# Nanobody variants against a Membranihabitans marinus protein

The target is the alpha-glucosidase C-terminal domain-containing protein of Membranihabitans marinus.

Target sequence: MQSGSVEVLHVNPDKNLFFFRRFAEEDPGEILVLLNFSNSEQAFEFELARAGRYHAVLTDEDWDLEEGSYSSTIPGSTARVLKRIGE

Starting nanobody, numbered sequentially along the chain: EVQLQESGGGLVQAGGSLRLSCAASGSTISNADLGWYRQAPGKQREVVAVIIDYDFIRYVDSVKGRFTISRDNAKNTVYLQMNSLKPEDTAVYYCNVDPNGNGYDEEWGKGTLVTVSS

The two are predicted to dock like this:
């Protein structure tokens, strides 16, 4: 039985770039996954629906993110995984 | 909790092959999201290959056509078949298993060193 869910936030298969969120039933319940499988730095945009503190799993940093539109870049061959840890 | 044991790393000449294994215990991987990552000295951990949501299988461009991620649910094991190895593939390789696909139950292996000599 699958307990998690996936919602696509941004996909550009031609750039090998994928951004989606996963859901858990428990609060804080949200994980953002950004995957750049290309060899090049890439720009991306997304809408963040749920404000809060997010823990960057692979760099061990915390981010305070607000609801709204975001534009940023991600290096080639890079994954970013942000786990929401609080409000 | 999931426990992970990686194996199959070692020293290999350029052009050679290795198969990495990551045996999981404590939970089944049959519905899990799975990945291999690597970290070269002085660099950030990079994504290599993933299987997400059963059929989302992707490889970083630098390994596409050379590496294959797979799983054997009966053995509760995820694999990375690495062919045509290059010196730039030298890194510690980490297995990542998320048995419920929610990211909060995920575990990382301790890593296995792959060294590719020129």
């Amino acid at each position: 039985m699958q307990s998690g869910s996936v919602e696509v936030l941004h996909v550009n298969p031609d750039k090998n770039l994928f951004f989606f969120r996963r859901f858990a039933e428990e609060d804080p319940g949200e994980i953002l996954v950004l995957l750049n499988f290309s060899n090049s730095e890439q720009a991306f945009e997304f809408e963040l629906a749920r404000a809060g503190r997010y823990h960057a799993v692979l760099t061990d940093e915390d981010w305070d993110l607000e609801e709204g539109s975001y534009s940023s870049t991600i290096p080639g061959s890079t994954a970013r995984v942000l786990k929401r840890i609080g409000e | 909790e999931v426990q992970l044991q990686e194996s199959g790393g070692g020293l290999v000449q350029a052009g050679g092959s290795l198969r990495l294994s990551c045996a999981a215990s404590g939970s089944t991987i049959s519905n899990a999201d799975l990945g291999w990552y690597r970290q070269a000295p002085g660099k950030q951990r990079e994504v290599v290959a993933v299987i997400i949501d059963y059929d989302f299988i992707r490889y970083v461009d630098s390994v596409k056509g050379r590496f294959t991620i797979s799983r054997d649910n009966a053995k509760n094991t995820v694999y990375l078949q690495m062919n045509s190895l290059k010196p730039e593939d030298t890194a510690v390789y980490y297995c990542n298993v998320d048995p419920n696909g929610n990211g909060y139950d995920e575990e990382w292996g301790k890593g296995t060193l792959v060294t590719v000599s020129s």

All structures and binding effects below come from computation, and none has been measured.

## Variant 1

What does F56H+Y59L+Y104T do to the starting design, the first baseline?

It gives a predicted loss. In the baseline, F56 in CDR2 rests on target F18, while Y59 only grazes the target. Y104 in CDR3 lies against target P28, G29, I31 and K83 and hydrogen-bonds to the backbone of target E30 and R84. The variant cannot be placed reliably, so its contacts are unknown. Smaller side chains may cover too little surface, but no single substitution can be blamed.

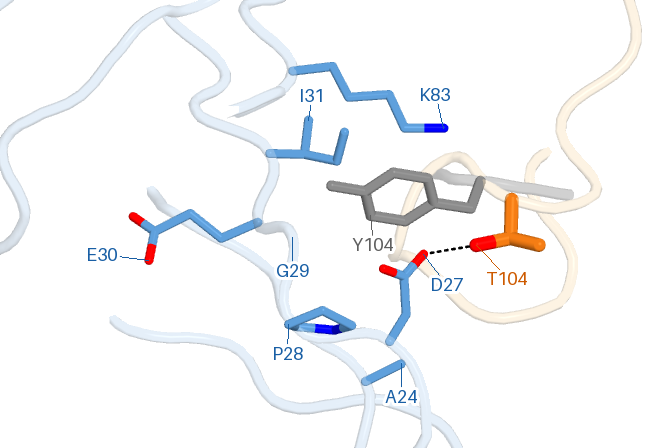
Y104T is shown near target P28, G29, I31 and K83, with the old side chain gray, the new one orange and target residues blue. Throughout, dashed lines are the polar contacts of just the one model drawn; the text follows the consensus of the predictions, so the two can differ.

## Variant 2

How does F56L+Y104H fare?

The pair is predicted to destabilize the complex, and again no dependable pose emerges. Leucine keeps binder position 56 hydrophobic but lacks the flat ring that meets target F18. Histidine keeps a ring at 104 but has less reach than tyrosine. Either difference could matter.

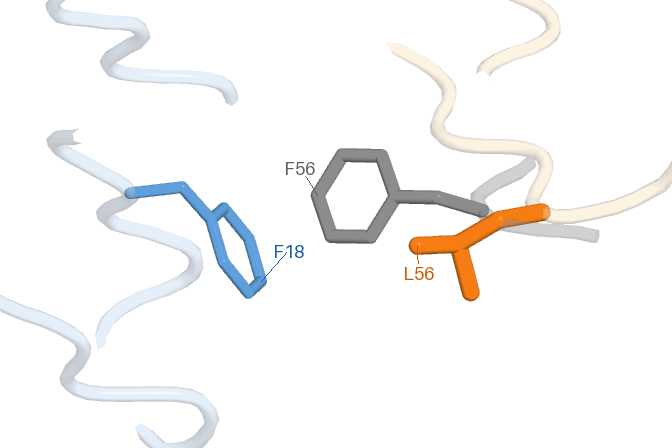
F56L is shown beside target F18, with the variant laid onto the earlier pose.

## Variant 3

What follows from N31W+G101W, in CDR1 and CDR3?

The substitutions are predicted to be harmless, without being helpful. W31 reaches target M1, where N31 had no steady partner. W101 lies against target S3, G4 and R22, a patch the glycine only skimmed. However, binder N100 and G103 lose hydrogen bonds to target G4 and K83, which may cancel the added packing. The baseline stays.

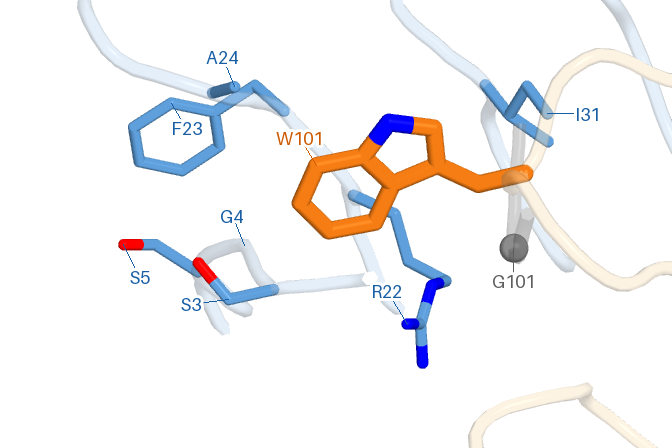
G101W is shown near target S3, G4 and R22, with the old binder laid onto the new pose.

## Variant 4

What is the effect of D53N in CDR2 with N102D+E106F in CDR3?

The result is a predicted gain, and D53N+N102D+E106F is carried forward. Binder position 106 trades a salt bridge with target K83 for hydrophobic contact with target V57 and V81. N53 brushes target G4, V6 and R22, where D53 had no steady contact. D102 replaces a lightly touching asparagine and brings a like charge near target D27, which is normally unfavorable. Burying the F106 ring is a plausible source of the gain, though it is not tested alone.

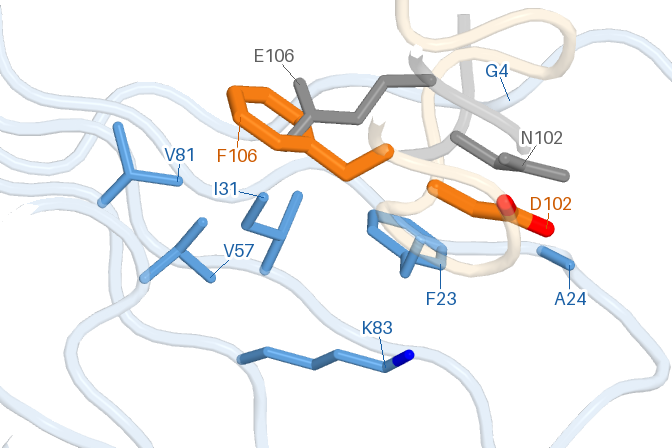
N102D and E106F are shown with target A24, I31, V57, V81 and K83.

## Variant 5

How does the complex respond to I52T+F56E in CDR2?

A large loss is predicted, and the binder has no reliable placement. In the baseline, I52 touches target F20, and F56 touches target F18 and F20. These aromatic strand residues offer little to a hydroxyl or a carboxylate, so the cost probably comes from putting polar groups against a hydrophobic surface.

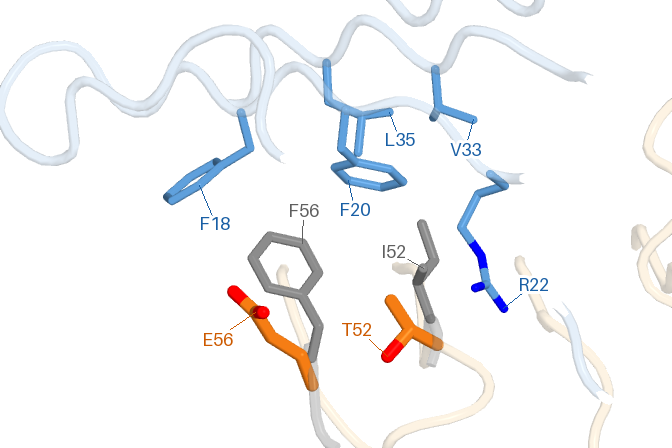
I52T and F56E are shown near target F18, F20 and L35, with the variant laid onto the earlier pose.

## Variant 6

What does N31L+Y104E do?

It is predicted to be very harmful and yields no trustworthy pose. The baseline contacts do not explain this: binder N31 only skims target M1 and S3, and Y104 now only skims target D27 and K83. Repulsion between E104 and target D27 is conceivable but unproven.

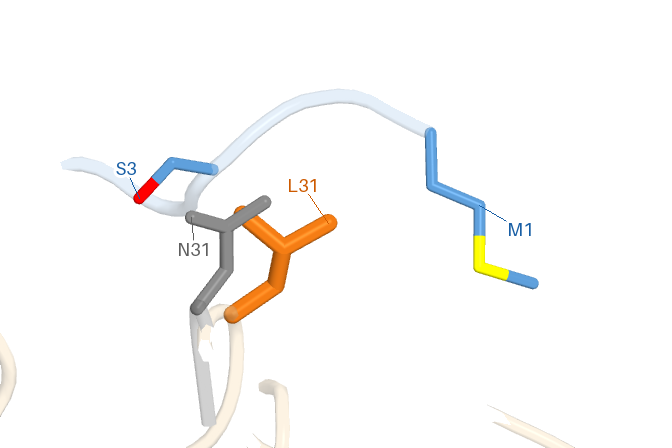
N31L is shown near target M1 and S3, with the variant laid onto the earlier pose.

## Variant 7

What happens with R58G alone, in CDR2?

It is predicted to stabilize the complex and joins the baseline. Binder R58 lay against target F18 and F37, whereas glycine hardly reaches F37. Yet binder F56 now gains contact with target F37, and N53 settles against target V6. The long, charged arginine may have been keeping a better-suited neighbor from the aromatic patch.

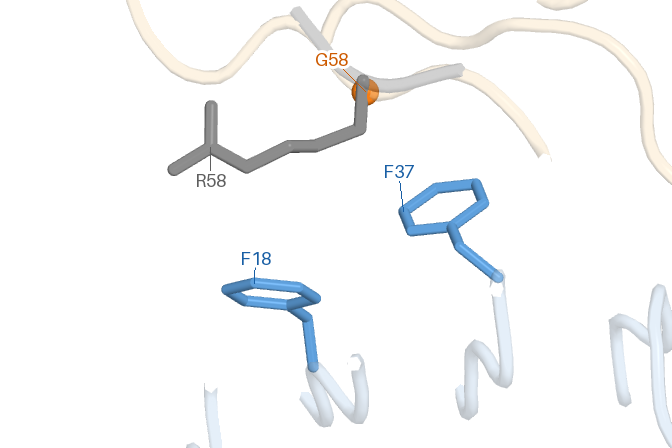
R58G is shown beside target F18 and F37.

## Variant 8

Does N31D in CDR1 change anything?

The predicted effect is neutral, and the baseline stays. Binder N31 rests on target S3, while D31 only grazes target M1 and S3. This contact at the tip of the target chain seems to contribute little, and the new charge finds no salt-bridge partner.

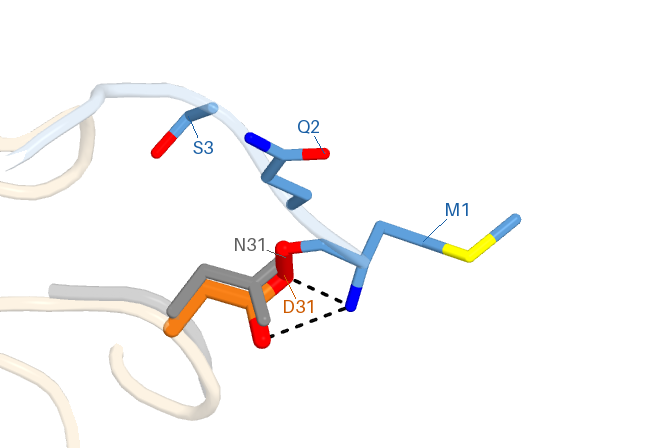
N31D is shown with target M1, Q2 and S3.

## Variant 9

How does F56I+D102N+F106S compare with the baseline?

It brings a large predicted loss, with no dependable pose. The binder gives up the F56 ring on target F18, F20 and F37, and the F106 ring on target I31, V57 and V81. D102 lay against target F23 and A24 with a like charge near D27. Neutralizing it might be expected to help, but any benefit is probably swamped by removing the rings.

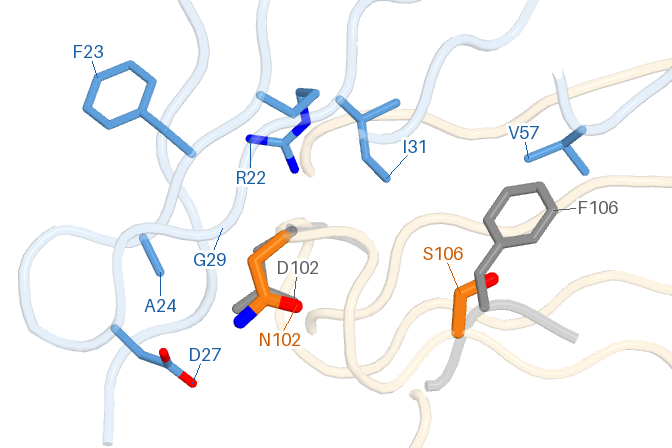
D102N and F106S are shown with target F23, A24, D27, I31 and V57.

## Variant 10

What comes of N31D+Y59F?

Predicted binding is about the same, so neither is kept. Binder position 31 again slips from resting on target S3 to a glancing touch. Position 59 in CDR2 only brushes target F37 with either ring, suggesting that the tyrosine hydroxyl does little here.

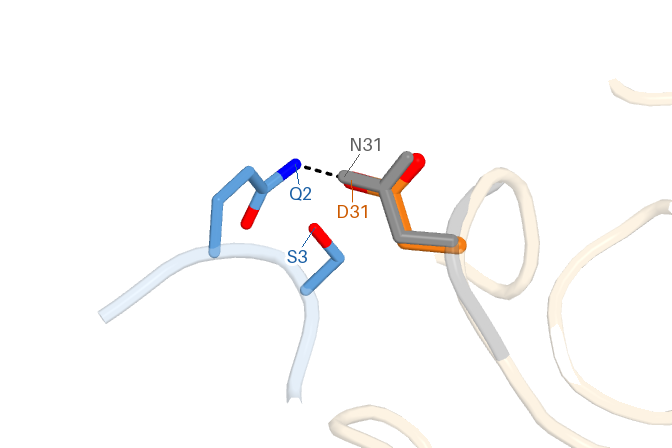
N31D is shown beside target Q2 and S3.

## Variant 11

What does D55R in CDR2 do when paired with Y104D?

The pair is predicted to be harmless but brings no gain, and the baseline stays. Binder position 55 has no steady contact before or after. D104 forms a salt bridge with target K83, which tyrosine only grazed, while binder N100 loses its backbone hydrogen bond to target G4. These changes may offset each other. Evidently this baseline can accept an acid at 104.

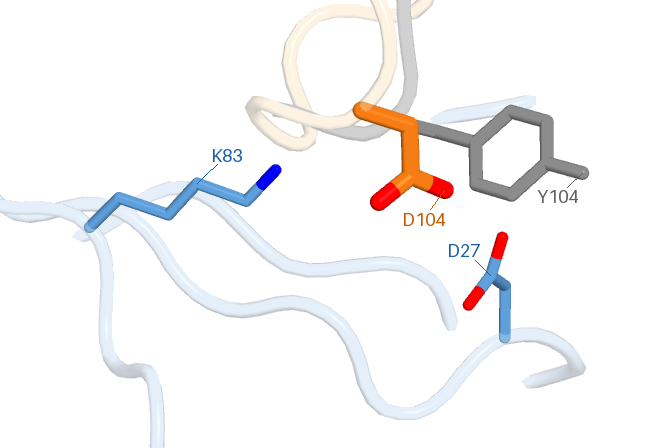
Y104D is shown with target D27 and K83.

## Variant 12

What is the effect of I29F+D55R?

This is a predicted gain, and both substitutions enter the baseline. Binder R55 now lies along target V6 and hydrogen-bonds to its backbone, which the short aspartate did not reach. Binder N31 gains contacts with target G4 and R22, and I52 with target V6, although N100 and G103 lose hydrogen bonds. Position 29 in CDR1 has no steady target contact with either residue. Since R55 found no partner in variant 11, F29 may help indirectly by shaping the loops.

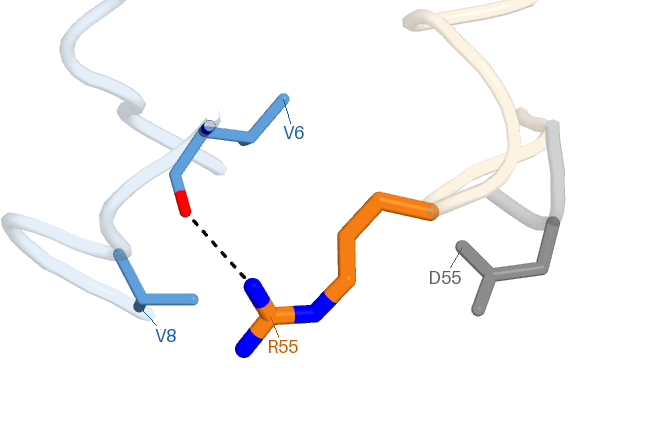
D55R is shown beside target V6 and V8.

## Variant 13

What happens with F56L alone?

It is predicted to destabilize the complex severely. Binder F56 spans target F18, F20, L35 and F37, while leucine keeps only F20. Binder V50 also loses target L35, and N31 loses target G4 and R22. This isolated substitution suggests that hydrophobicity is not enough at 56: the patch seems to need a broad aromatic ring.

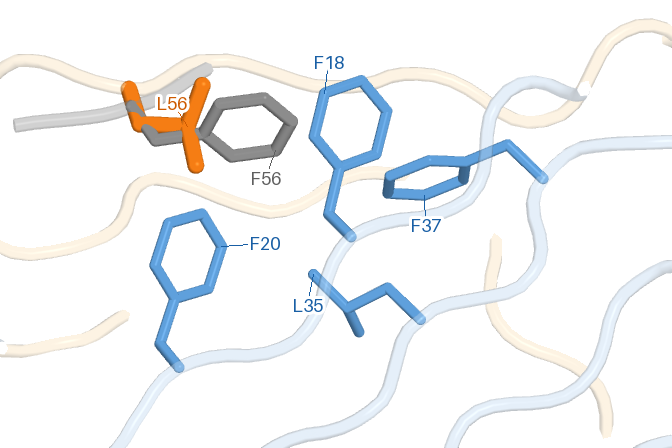
F56L is shown with target F18, F20, L35 and F37.

## Variant 14

How does S30G+N53S+F56I fare?

The predicted loss is large. G30 in CDR1 drops the serine's hydrogen bond to target Q2, and S53 drops the asparagine's bond to the target G4 backbone. I56 has no steady contact with the patch that phenylalanine covered. Given variant 13, losing the ring could be enough to explain the result, so the other substitutions need not be harmful.

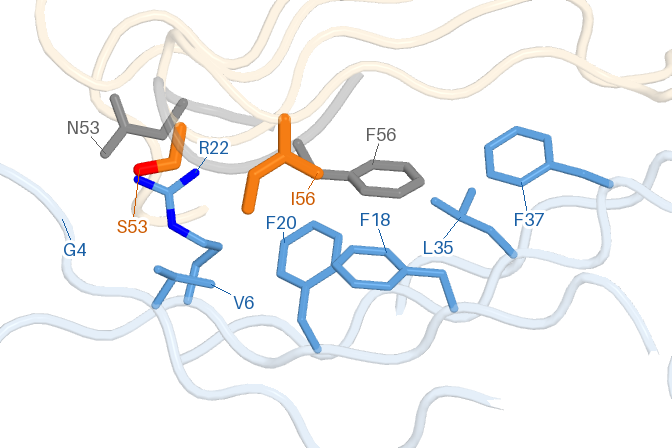
F56I and N53S are shown with target G4, V6, F18, F20 and F37.

## Variant 15

What follows from V50F+N53D+F56L, all in CDR2?

The combination is predicted to be harmful. Binder L56 loses steady contact with the target, although neighboring I57 moves onto target F18 and F20. F50 keeps the valine's contacts with target L35 and F37 and adds V33. D53 exchanges a hydrogen bond to target G4 for a salt bridge with target R22. The loss is smaller than with F56L alone, so these additions may partly compensate.

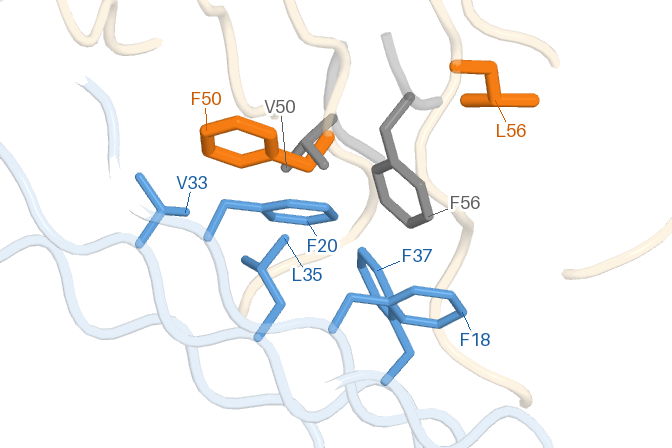
V50F and F56L are shown with target F18, F20, V33, L35 and F37.

## Variant 16

What does F56V+G103A do?

A large loss is predicted. Binder V56 makes no steady contact with the hydrophobic patch, and framework residues Y37 and V47 come away from target L58 and A79. Position 103 in CDR3 has only glancing contacts as glycine or alanine. Valine is probably too short to stand in for the ring.

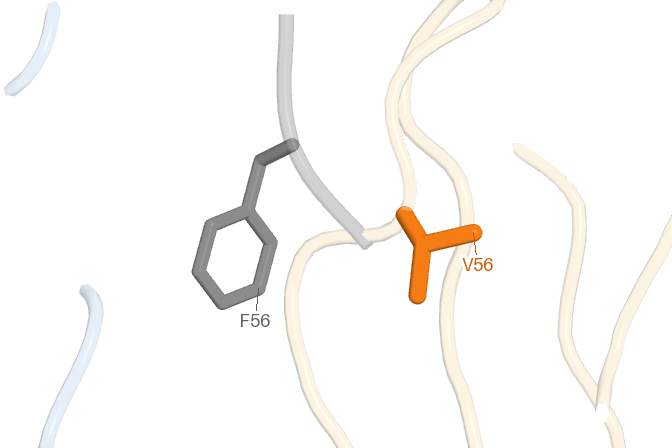
F56V is shown with the old binder laid onto the new pose and no target residue close enough to draw.

## Variant 17

How does the complex respond to N53S+D102M?

The pair is predicted to be helpful and is carried forward. Binder D102 only skimmed target I31 and K83, whereas M102 lies against target G4, A24 and D27. Binder N100 regains its backbone hydrogen bond to target G4, while position 53 loses its own bond there. A flexible, uncharged side chain plausibly suits a site beside the acidic target D27, though methionine's share is not isolated.

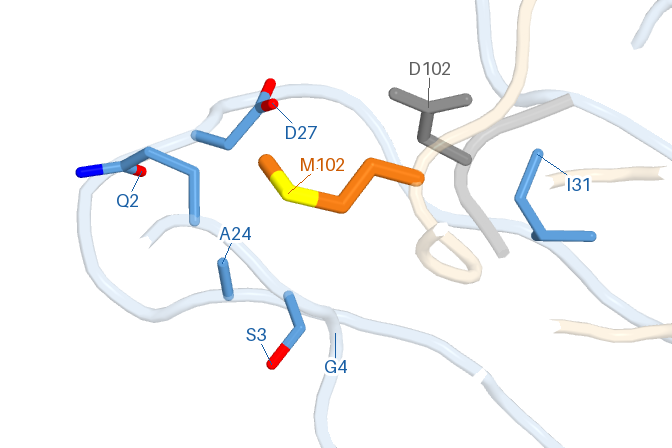
D102M is shown with target G4, A24 and D27.

## Variant 18

What is the effect of S53N+G58R+M102D?

These reversions are predicted to destabilize the complex greatly. Binder N53 meets target V6 and R58 meets target F37, both more closely than the residues they replace. However, D102 gives up methionine's contacts and only grazes target G29, and binder Y37, V47 and R55 lose packing. The result agrees with variants 7 and 17 without separating the substitutions.

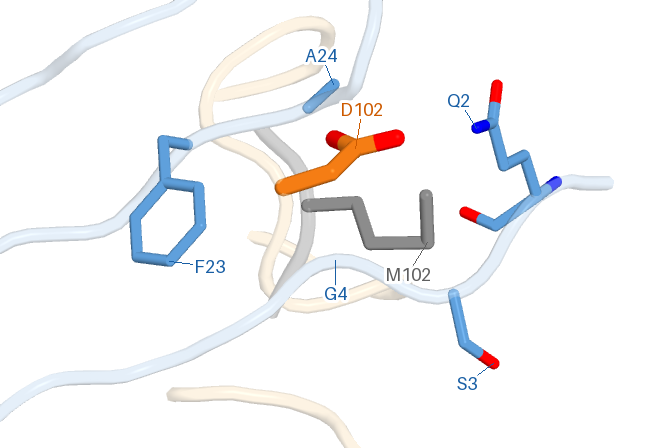
M102D is shown near target G4, F23 and A24, with the old binder laid onto the new pose.

## Variant 19

What comes of F56L+G103S?

It gives a large predicted loss. Binder L56 keeps only target F18 from the patch that phenylalanine covered, and Y37 and V47 lose contact with target A79. S103 adds a backbone hydrogen bond to target K83, which glycine only brushed. That bond apparently cannot make up for the missing ring.

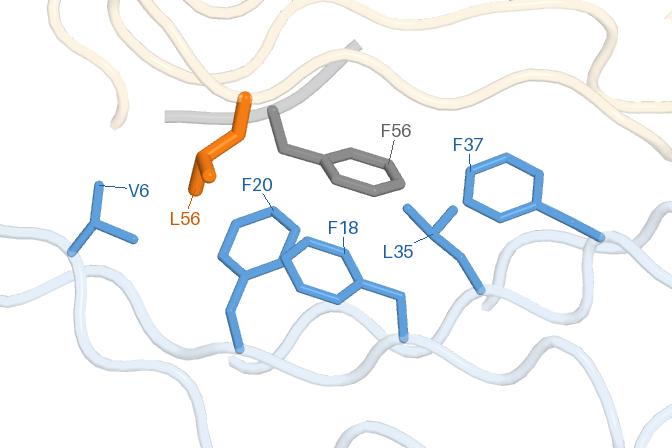
F56L is shown with target V6, F18, F20, L35 and F37.

## The resulting design and the target's preferences

The best design is variant 17, which carries I29F+D53S+D55R+R58G+N102M+E106F relative to the start. It shows a large predicted gain overall, and its interface is modelled with confidence.

Final sequence: EVQLQESGGGLVQAGGSLRLSCAASGSTFSNADLGWYRQAPGKQREVVAVIISYRFIGYVDSVKGRFTISRDNAKNTVYLQMNSLKPEDTAVYYCNVDPNGMGYDFEWGKGTLVTVSS

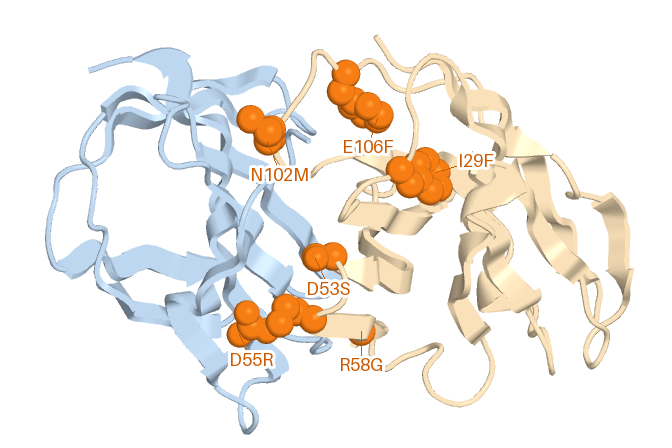
The final complex shows the target in pale blue and the binder in pale orange, with side chains that differ from the start as orange spheres.

Above all, the predictions favor phenylalanine at binder position 56, covering target F18, F20, L35 and F37. Hydrophobic V47, V50, I52 and V60 on the binder support it, and glycine at 58 seems to leave it room. The binder also retains a salt bridge from D33 to target R22, backbone hydrogen bonds from V47 and D61 to target S77 and F37, and packing of Y37 and W108 against target L58. None of these retained contacts is tested by substitution.

With less certainty, because they arrive in combinations, the predictions favor arginine at binder position 55 along target V6, methionine at 102 beside target A24 and D27, and phenylalanine at 106 near target V57 and L58. Phenylalanine at 29 and serine at 53 accompany gains without a clear contact role, while positions 31 and 59 accept conservative changes.

The predictions disfavor smaller or polar side chains at binder position 56 and arginine at 58. They also give little reason to seek an extra salt bridge or hydrogen bond at the expense of hydrophobic packing.